# A Tryptophan, a Strand and a 63-Residue Binder

A tryptophan is the most distinctive residue at this site on a DUF1364 family protein: a broad aromatic surface on a helix, next to a loop and a short strand. The binder is a minibinder of 63 residues. Everything here, structures and outcomes alike, is computed; nothing was measured, and whether any of these designs binds in reality is unknown.

Target sequence: MFPRLKPYRSRTWLANVHEIENCVLCGKSGIQAAHSNQERGMSQKASDCLTAALCPECHGEIDNGRDMNRDERRARMNEAIVRTLDQLARRGLVRAV

Starting design: EEDIERLIKDTARALIEQAAERRGLSPEVISQIKNADDLIKFVEKNLGASDENNGPIFVIDPQ

The predicted pose of the binder on its target:
């Protein structure tokens, strides 16, 4: 979780995540830009780049799923974030300069 | 199965390798990205964090 001083905030990032029409974990249509749980409840929300394109069902499993412990839910969310990042990169929406 | 580890490595190469070349970063930086958390932290640090000596390595374009 280090270093974390200023969360990244970008409406463009979140809008781009919403262009991913299918959940990166299950493939179902209809997604939310889900923020990482690991920093929720601190002084501020997780960075917008720590979001994943998830359907409400997968989002709910990560937040509250009874079949996973906290570490498993965190790992699942991190997987979703990486898959979302890969999709943004493939679309040319995030790129190295 | 193991696809996540391959995805992490492929994503790191797609996003970081060119930046490493341009910014003088060692290729070992990419080899140090072993899991999702490493990749996510690297991207976040170089996208949204201020670095007084360097600008961001990554940019976001609108769709």
């Amino acid at each position: 979780m280090f270093p974390r001083l200023k969360p990244y905030r970008s409406r463009t990032w979140l809008a781009n995540v919403h262009e991913i029409e299918n959940c990166v974990l299950c493939g179902k249509s209809g997604i939310q830009a889900a923020h990482s749980n690991q920093e929720r409840g601190m002084s501020q929300k997780a960075s917008d780049c720590l979001t994943a394109a998830l359907c409400p069902e997968c989002h709910g499993e990560i937040d509250n799923g009874r079949d996973m412990n906290r570490d498993e839910r965190r790992a699942r969310m991190n997987e979703a974030i990486v898959r979302t990042l890969d999709q943004l990169a493939r679309r040319g929406l995030v790129r190295a300069v | 199965e193991e696809d996540i580890e391959r995805l992490i490595k492929d994503t790191a190469r797609a996003l970081i390798e060119q930046a490493a070349e341009r910014r003088g970063l060692s290729p070992e930086v990419i080899s140090q990205i072993k899991n999702a958390d490493d990749l996510i932290k690297f991207v976040e640090k170089n996208l949204g964090a201020s670095d007084e000596n360097n600008g961001p390595i990554f940019v976001i374009d609108p769709q």

The tryptophan is the target's W13. In the starting design, the binder's L47 and I60 rest against it. Helix 1 of the binder lies along the target's helical residues V82, L85, D86 and A89, while helix 3 covers N78, I81, V82 and the loop around S47 and C49. The binder's final strand pairs, backbone to backbone, with the target strand at R95. Each variant below is built on the best design so far and compared with it.

## I40->L / E44->L

Both mutations sit on helix 3. The binder's I40 nestles among the target's L50, N78, I81 and V82. E44 hydrogen-bonds to S47 and also touches C49 and L50. The modelled interaction gets weaker, so the starting design remains the best so far. The model gives no reliable placement for the new side chains. One likely factor is that leucine cannot make a side-chain hydrogen bond to S47, though the pair was not tested separately.

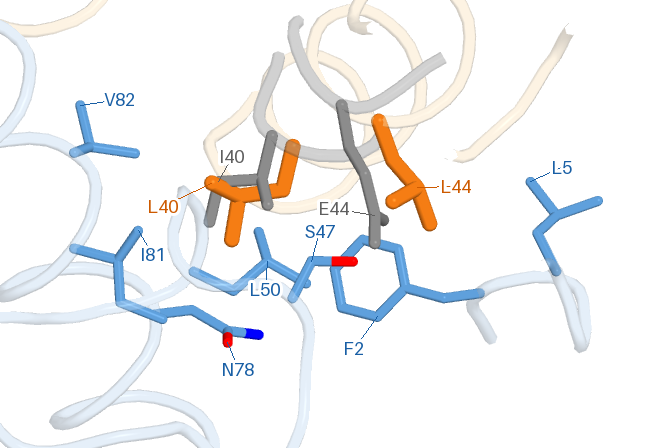
I40->L / E44->L, with the old side chains in gray, the new ones in orange and the target's F2, L5, S47, L50, N78, I81 and V82 in blue. Dashes in these pictures mark polar contacts in a single prediction; the text counts only contacts that most of the models share.

## I4->Y / D37->H / L47->T

On helix 1, I4 touches the target's E79. On helix 3, D37 only grazes N78, while L47 fills a space between Y8, W13 and C49. This variant underperforms in silico, and none of its mutations is kept. The new contacts can't be read with confidence. Threonine is smaller and more polar than leucine, so it may cover W13 less well, but the other two changes could share the blame.

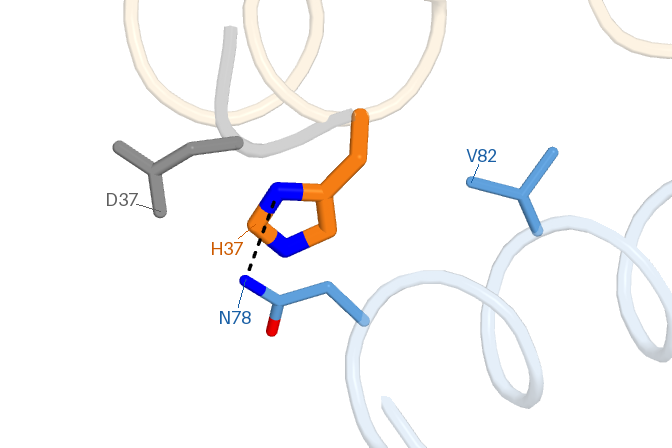
D37->H, with the target's N78 and V82.

## L39->S / E44->K / F58->L

L39 of helix 3 rests on the target's V82 and L85, E44 holds S47, and F58 on the binder's strand lies against A96. The modelled interaction gets much weaker, and the best design so far stands. The variant's pose is too uncertain to show what replaces those contacts. Serine offers little greasy surface to V82 and L85, which probably hurts, though the result belongs to all three mutations together.

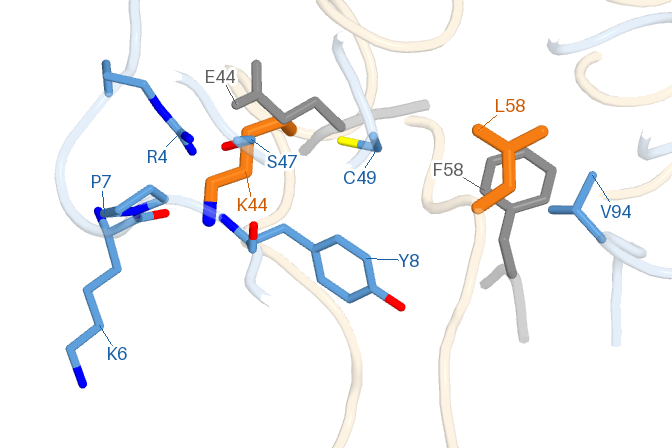
E44->K / F58->L, laid onto the earlier design's pose, with the target's R4, K6, P7, Y8, S47, C49 and V94.

## A36->L / L39->W / E44->D

All three positions are on helix 3: A36 against the target's N78, L39 against V82 and L85, and E44 at S47, C49 and L50. Predicted binding drops sharply, so nothing carries forward. Again there is no trustworthy view of the new contacts. Tryptophan is far bulkier than leucine and may simply not fit at position 39, but the test can't separate it from its companions.

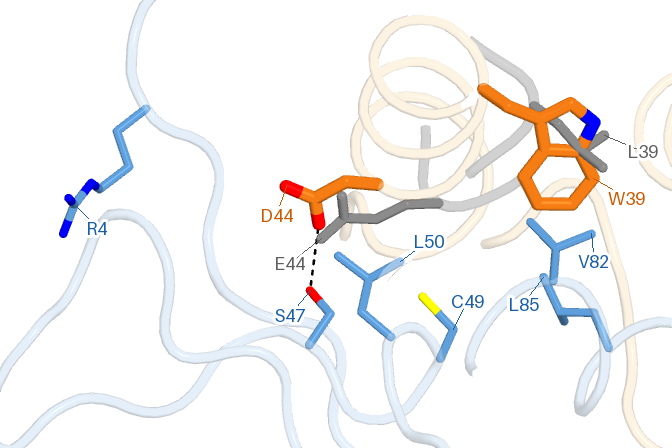
L39->W / E44->D, with the target's R4, S47, C49, L50, V82 and L85.

## D37->E / E44->R / V59->I

D37 barely reaches the target's N78, and E44 bonds to S47. V59 pairs through its backbone with R95, while its side chain covers R95 and V97. In silico, this variant falls behind the best design so far, which stays unchanged. The modelled contacts are not reliable enough to explain why. E44->R is the most drastic change, reversing a charge, and is perhaps the likeliest culprit; the other two are conservative.

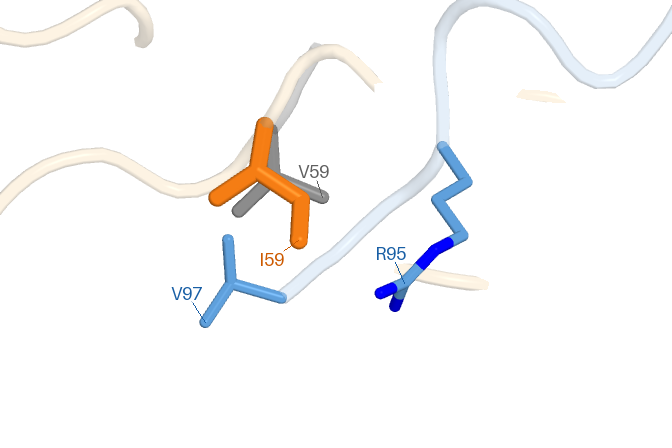
V59->I, with the target's R95 and V97.

## D10->R / L15->W / I60->A

On helix 1, D10 has no steady contact with the target, while L15 packs against L85, A89 and V94. I60, on the strand, touches T12 and W13. This variant outperforms the best design so far in silico, and all three mutations are kept.

R10 forms a salt bridge with the target's D86, despite sitting near the like-charged R90. W15 reaches W13, L85 and V94, and its side chain hydrogen-bonds to the backbone of L85. A60 still touches T12 and W13. The new charge pairing with D86 plausibly helps, but the three effects are not isolated.

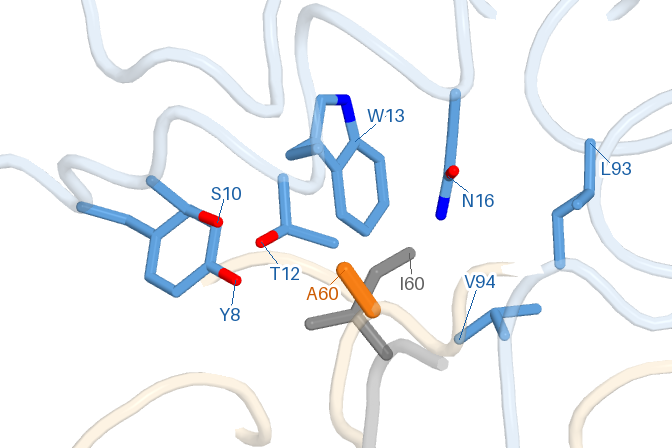
I60->A, with the target's Y8, S10, T12, W13, N16, L93 and V94.

## I4->M / V43->L / D61->E

I4 meets the target's E79, and V43 meets L85. D61, near the binder's C-terminus, pairs with the backbone of L93, touches V94 and R95, and forms a salt bridge with R95. The modelled interaction gets much weaker, so none of the three is adopted.

M4 adds contact with V82, and E61 keeps both the salt bridge and the backbone pairing. L43, however, leaves L85 for L50, and R22 loses its hydrogen bond to the backbone of A96. Leucine's extra bulk at position 43 may disturb the fit, but that is only a guess.

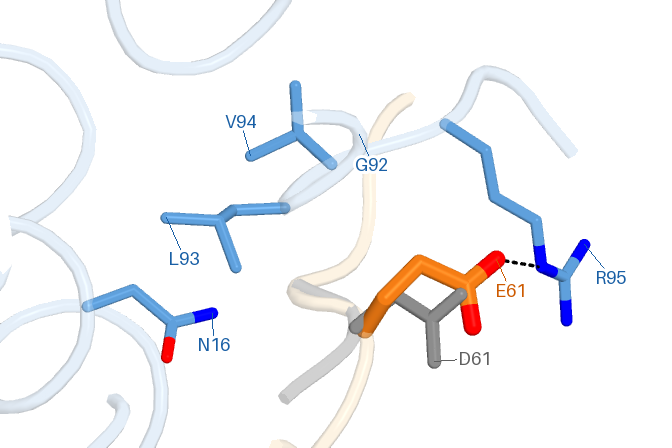
D61->E, with the target's N16, G92, L93, V94 and R95.

## T11->Y / R23->Y / I57->M

T11 of helix 1 sits by the target's V82, L85 and D86. The side chain of R23 hydrogen-bonds to the backbone of V97, and I57 pairs with V97 backbone to backbone. Computed binding falls a long way, and the best design so far does not change. No dependable contacts emerge for the variant. Tyrosine is much larger than threonine, so crowding at position 11 is a reasonable suspicion, not a demonstrated cause.

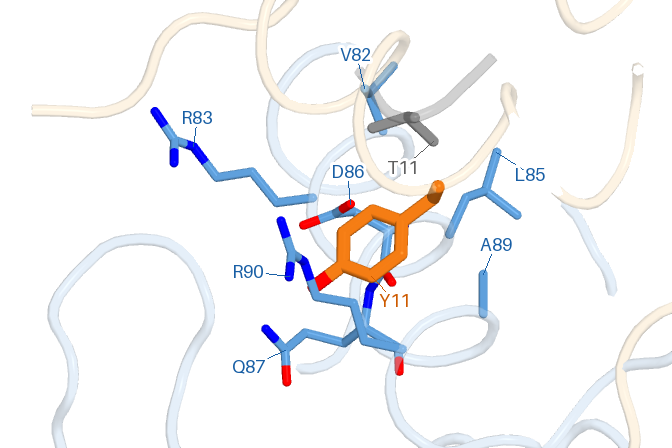
T11->Y, laid onto the earlier design's pose, with the target's V82, R83, L85, D86, Q87, A89 and R90.

## I8->V / D61->A

I8 on helix 1 only brushes the target's V82. D61 pairs with the backbone of L93 and holds R95 through a salt bridge. The modelled interaction gets stronger, and both mutations join the best design so far.

V8 now packs properly against V82. A61 gives up the salt bridge but keeps the backbone pairing with L93, adds a backbone hydrogen bond to N16, and touches L93 and V94. Backbone bonds don't need an acidic side chain, which may be why alanine is tolerated here.

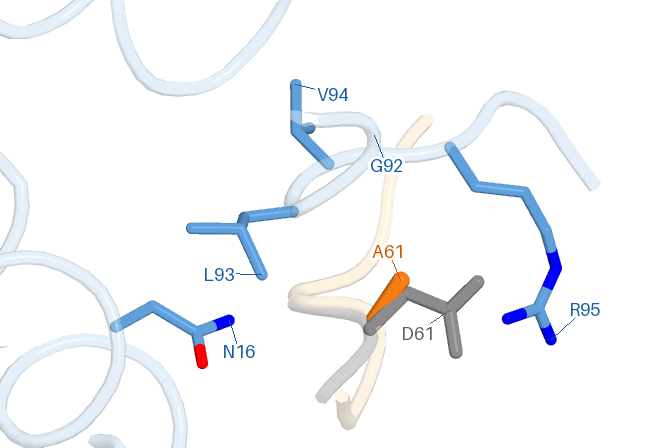
D61->A, with the target's N16, G92, L93, V94 and R95.

## L39->D / V43->L / F58->V

L39 lies on the target's V82, V43 on L85, and F58 on V94 and A96. The variant does far worse in silico, leaving the best design so far as it was. Its new contacts are not confidently modelled. A charged aspartate is a poor match for greasy V82, which probably contributes, alongside whatever the other two mutations do.

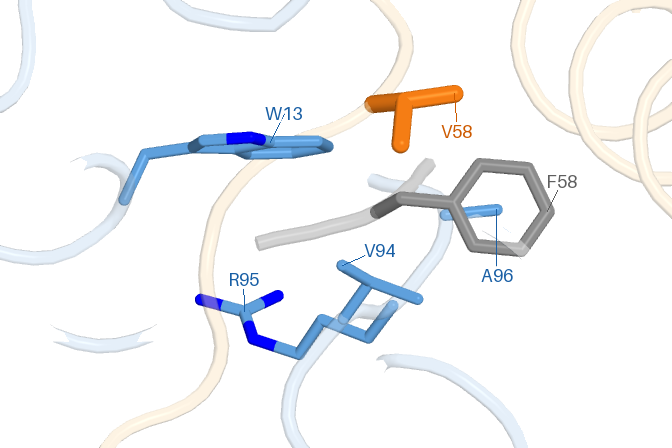
F58->V, with the target's W13, V94, R95 and A96.

## L7->H / W15->I / I40->W

L7 covers the target's V82 and R83. W15 touches W13, L85 and V94 and hydrogen-bonds to the backbone of L85, while I40 sits against N78, I81 and V82. Predicted binding weakens greatly, and all three mutations are dropped. The variant's own contacts remain unclear. Isoleucine has neither an aromatic ring nor a side chain able to hydrogen-bond, so losing W15 may matter, though it can't be singled out.

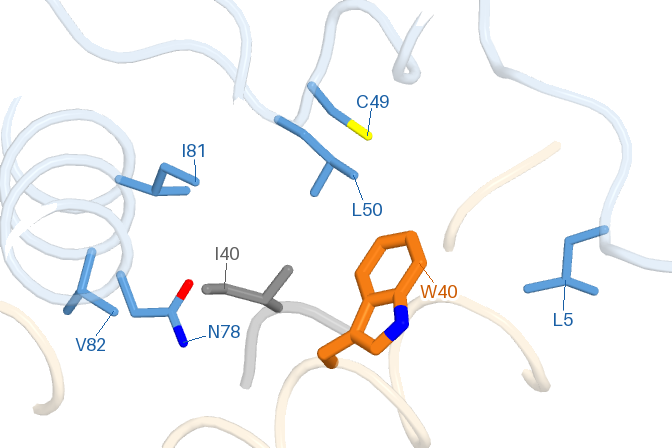
I40->W, laid onto the earlier design's pose, with the target's L5, C49, L50, N78, I81 and V82.

## V8->Y / E44->D / P56->L

V8 packs on the target's V82, E44 bonds to S47 and touches C49, and P56 lies at the fringe near V97. The modelled interaction gets much weaker, and the best design so far keeps its valine, glutamate and proline. The pose is too unsure to show what the new residues do. Tyrosine is much bigger than valine and may be too large beside V82.

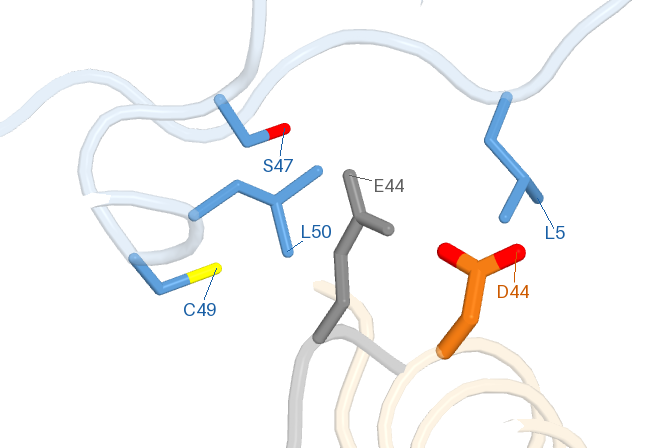
E44->D, laid onto the earlier design's pose, with the target's L5, S47, C49 and L50.

## L7->N / E44->D

L7 covers the target's V82 and R83; E44 holds S47 and touches C49. This variant also underperforms by a wide margin in silico, so neither mutation is kept. Here the contacts are visible. N7 merely skims V82 and R83, while D44 retains its hydrogen bond to S47 and its contact with C49. Polar asparagine is a weaker partner for V82 than leucine, a likely part of the loss.

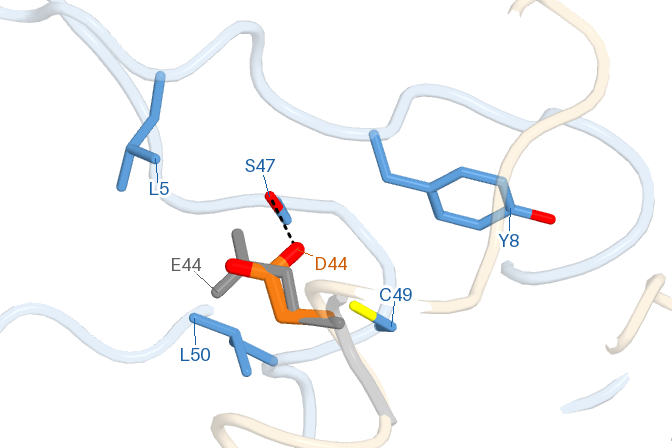
E44->D, with the target's L5, Y8, S47, C49 and L50.

## R23->K / F58->M

R23's side chain hydrogen-bonds to the backbone of the target's V97 and packs against it. F58 touches V94 and A96. The modelled interaction again gets far weaker, and the best design so far holds. K23 has no steady contact with the target, whereas M58 still covers V94 and A96 and also meets R95. Lysine keeps the positive charge, so the lost contact with V97 seems more relevant than charge, but the loss of the phenylalanine ring may count too.

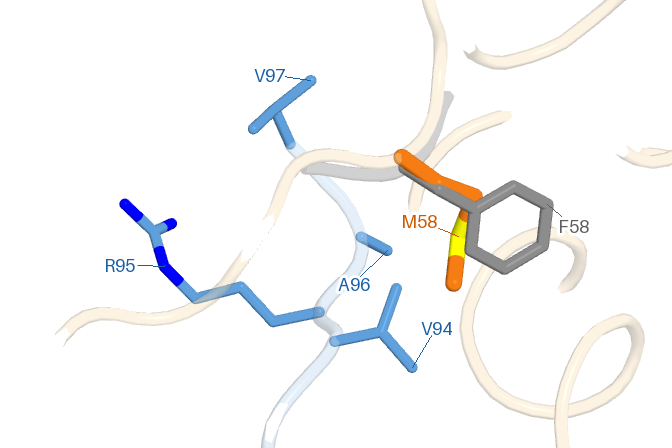
F58->M, with the target's V94, R95, A96 and V97.

## E1->Q / A14->R / D37->E

E1 scarcely touches the target's R83, A14 scarcely touches A89, and D37 has no steady contact. The variant outperforms the best design so far in silico, and all three mutations carry forward.

R14 forms a salt bridge with D86 and packs on A89 and R90, though its charge lies close to that of R90. Q1 contacts nothing steadily, and E37 just reaches N78. T11 also gains a hydrogen bond to D86. A second positive charge beside D86 is the most plausible source of the gain.

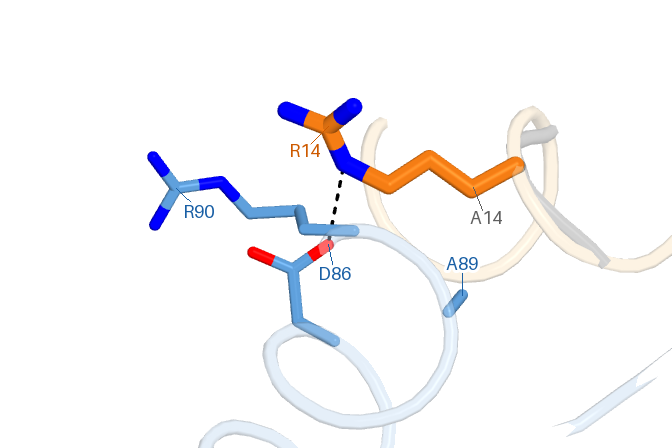
A14->R, with the target's D86, A89 and R90.

## Q18->M / L25->M / A36->P

Q18 packs on the target's R95 and A96, and its side chain hydrogen-bonds to the backbone of A96. L25 has no steady contact, and A36 touches N78. The modelled interaction gets stronger, and the three mutations are kept.

M18 trades the hydrogen bond for contact with V94 and R95. M25 still touches nothing steadily, P36 stays on N78, and neighbouring E37 now hydrogen-bonds to N78. Methionine's greasy side chain suits V94, which may help, but no single mutation can claim the result.

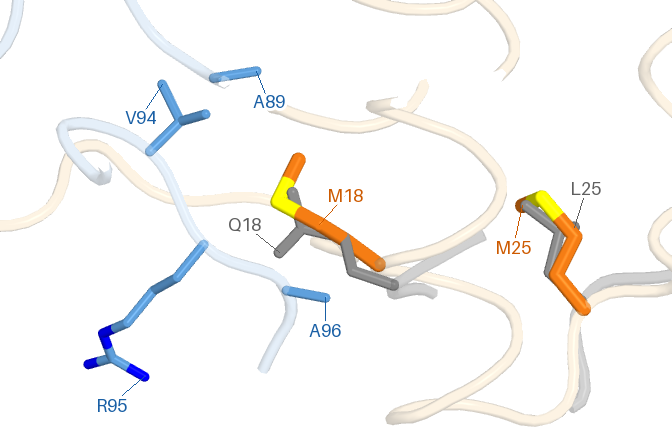
Q18->M / L25->M, with the target's A89, V94, R95 and A96.

## The overall best design

This last variant is the overall best, and it is predicted to bind far more strongly than the starting design. It combines E1->Q, I8->V, D10->R, A14->R, L15->W, Q18->M, L25->M, A36->P, D37->E, I60->A and D61->A.

Final design: QEDIERLVKRTARRWIEMAAERRGMSPEVISQIKNPEDLIKFVEKNLGASDENNGPIFVAAPQ

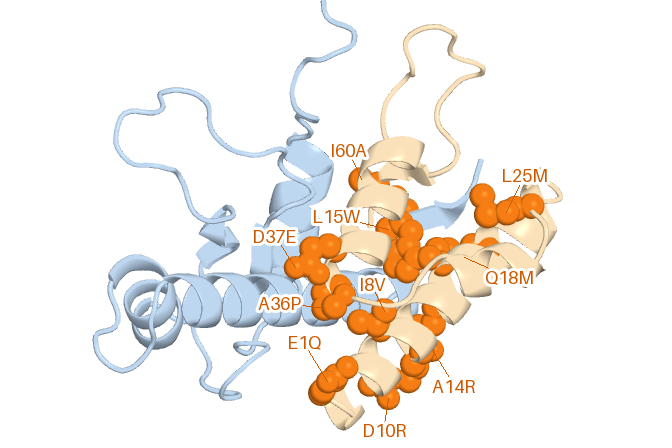
The whole final complex, with the target in pale blue, the binder in pale orange, and the side chains that differ from the start as orange spheres.

## What this target wants from a binder

The predictions favor positive charge facing the target's D86. R10 and R14 both form salt bridges there, and each arrived in a variant that improved, though always with other mutations. Nearby R90 is a reason to place such charges carefully.

Around V82 and L85, the favored side chains are hydrophobic and fitted in size. L7, L39, I40 and V43 carry this surface. Polar replacements at 7 and 39 came with large predicted losses, as did tryptophan at 39 or 40 and leucine at 43. Valine is favored at position 8, where tyrosine appeared in a much weaker variant. Bulk does suit position 15, where tryptophan reaches W13 and L85.

Along the target's strand, the backbone pairing made by I57, V59 and A61 is worth preserving. F58 is best left aromatic: leucine, valine and methionine all appeared in much weaker variants, though never alone. Small residues are favored at 60 and 61, and methionine at 18. R23 is best kept for its bond to V97.

At the S47 loop, keep E44. Leucine, lysine, arginine and aspartate all coincided with weaker predictions, but never in isolation, and aspartate could still bond to S47, so the reason remains open. L47 is the safer choice beside W13. Above all, the predictions advise against polar groups on the V82 surface and oversized side chains where the fit is already close.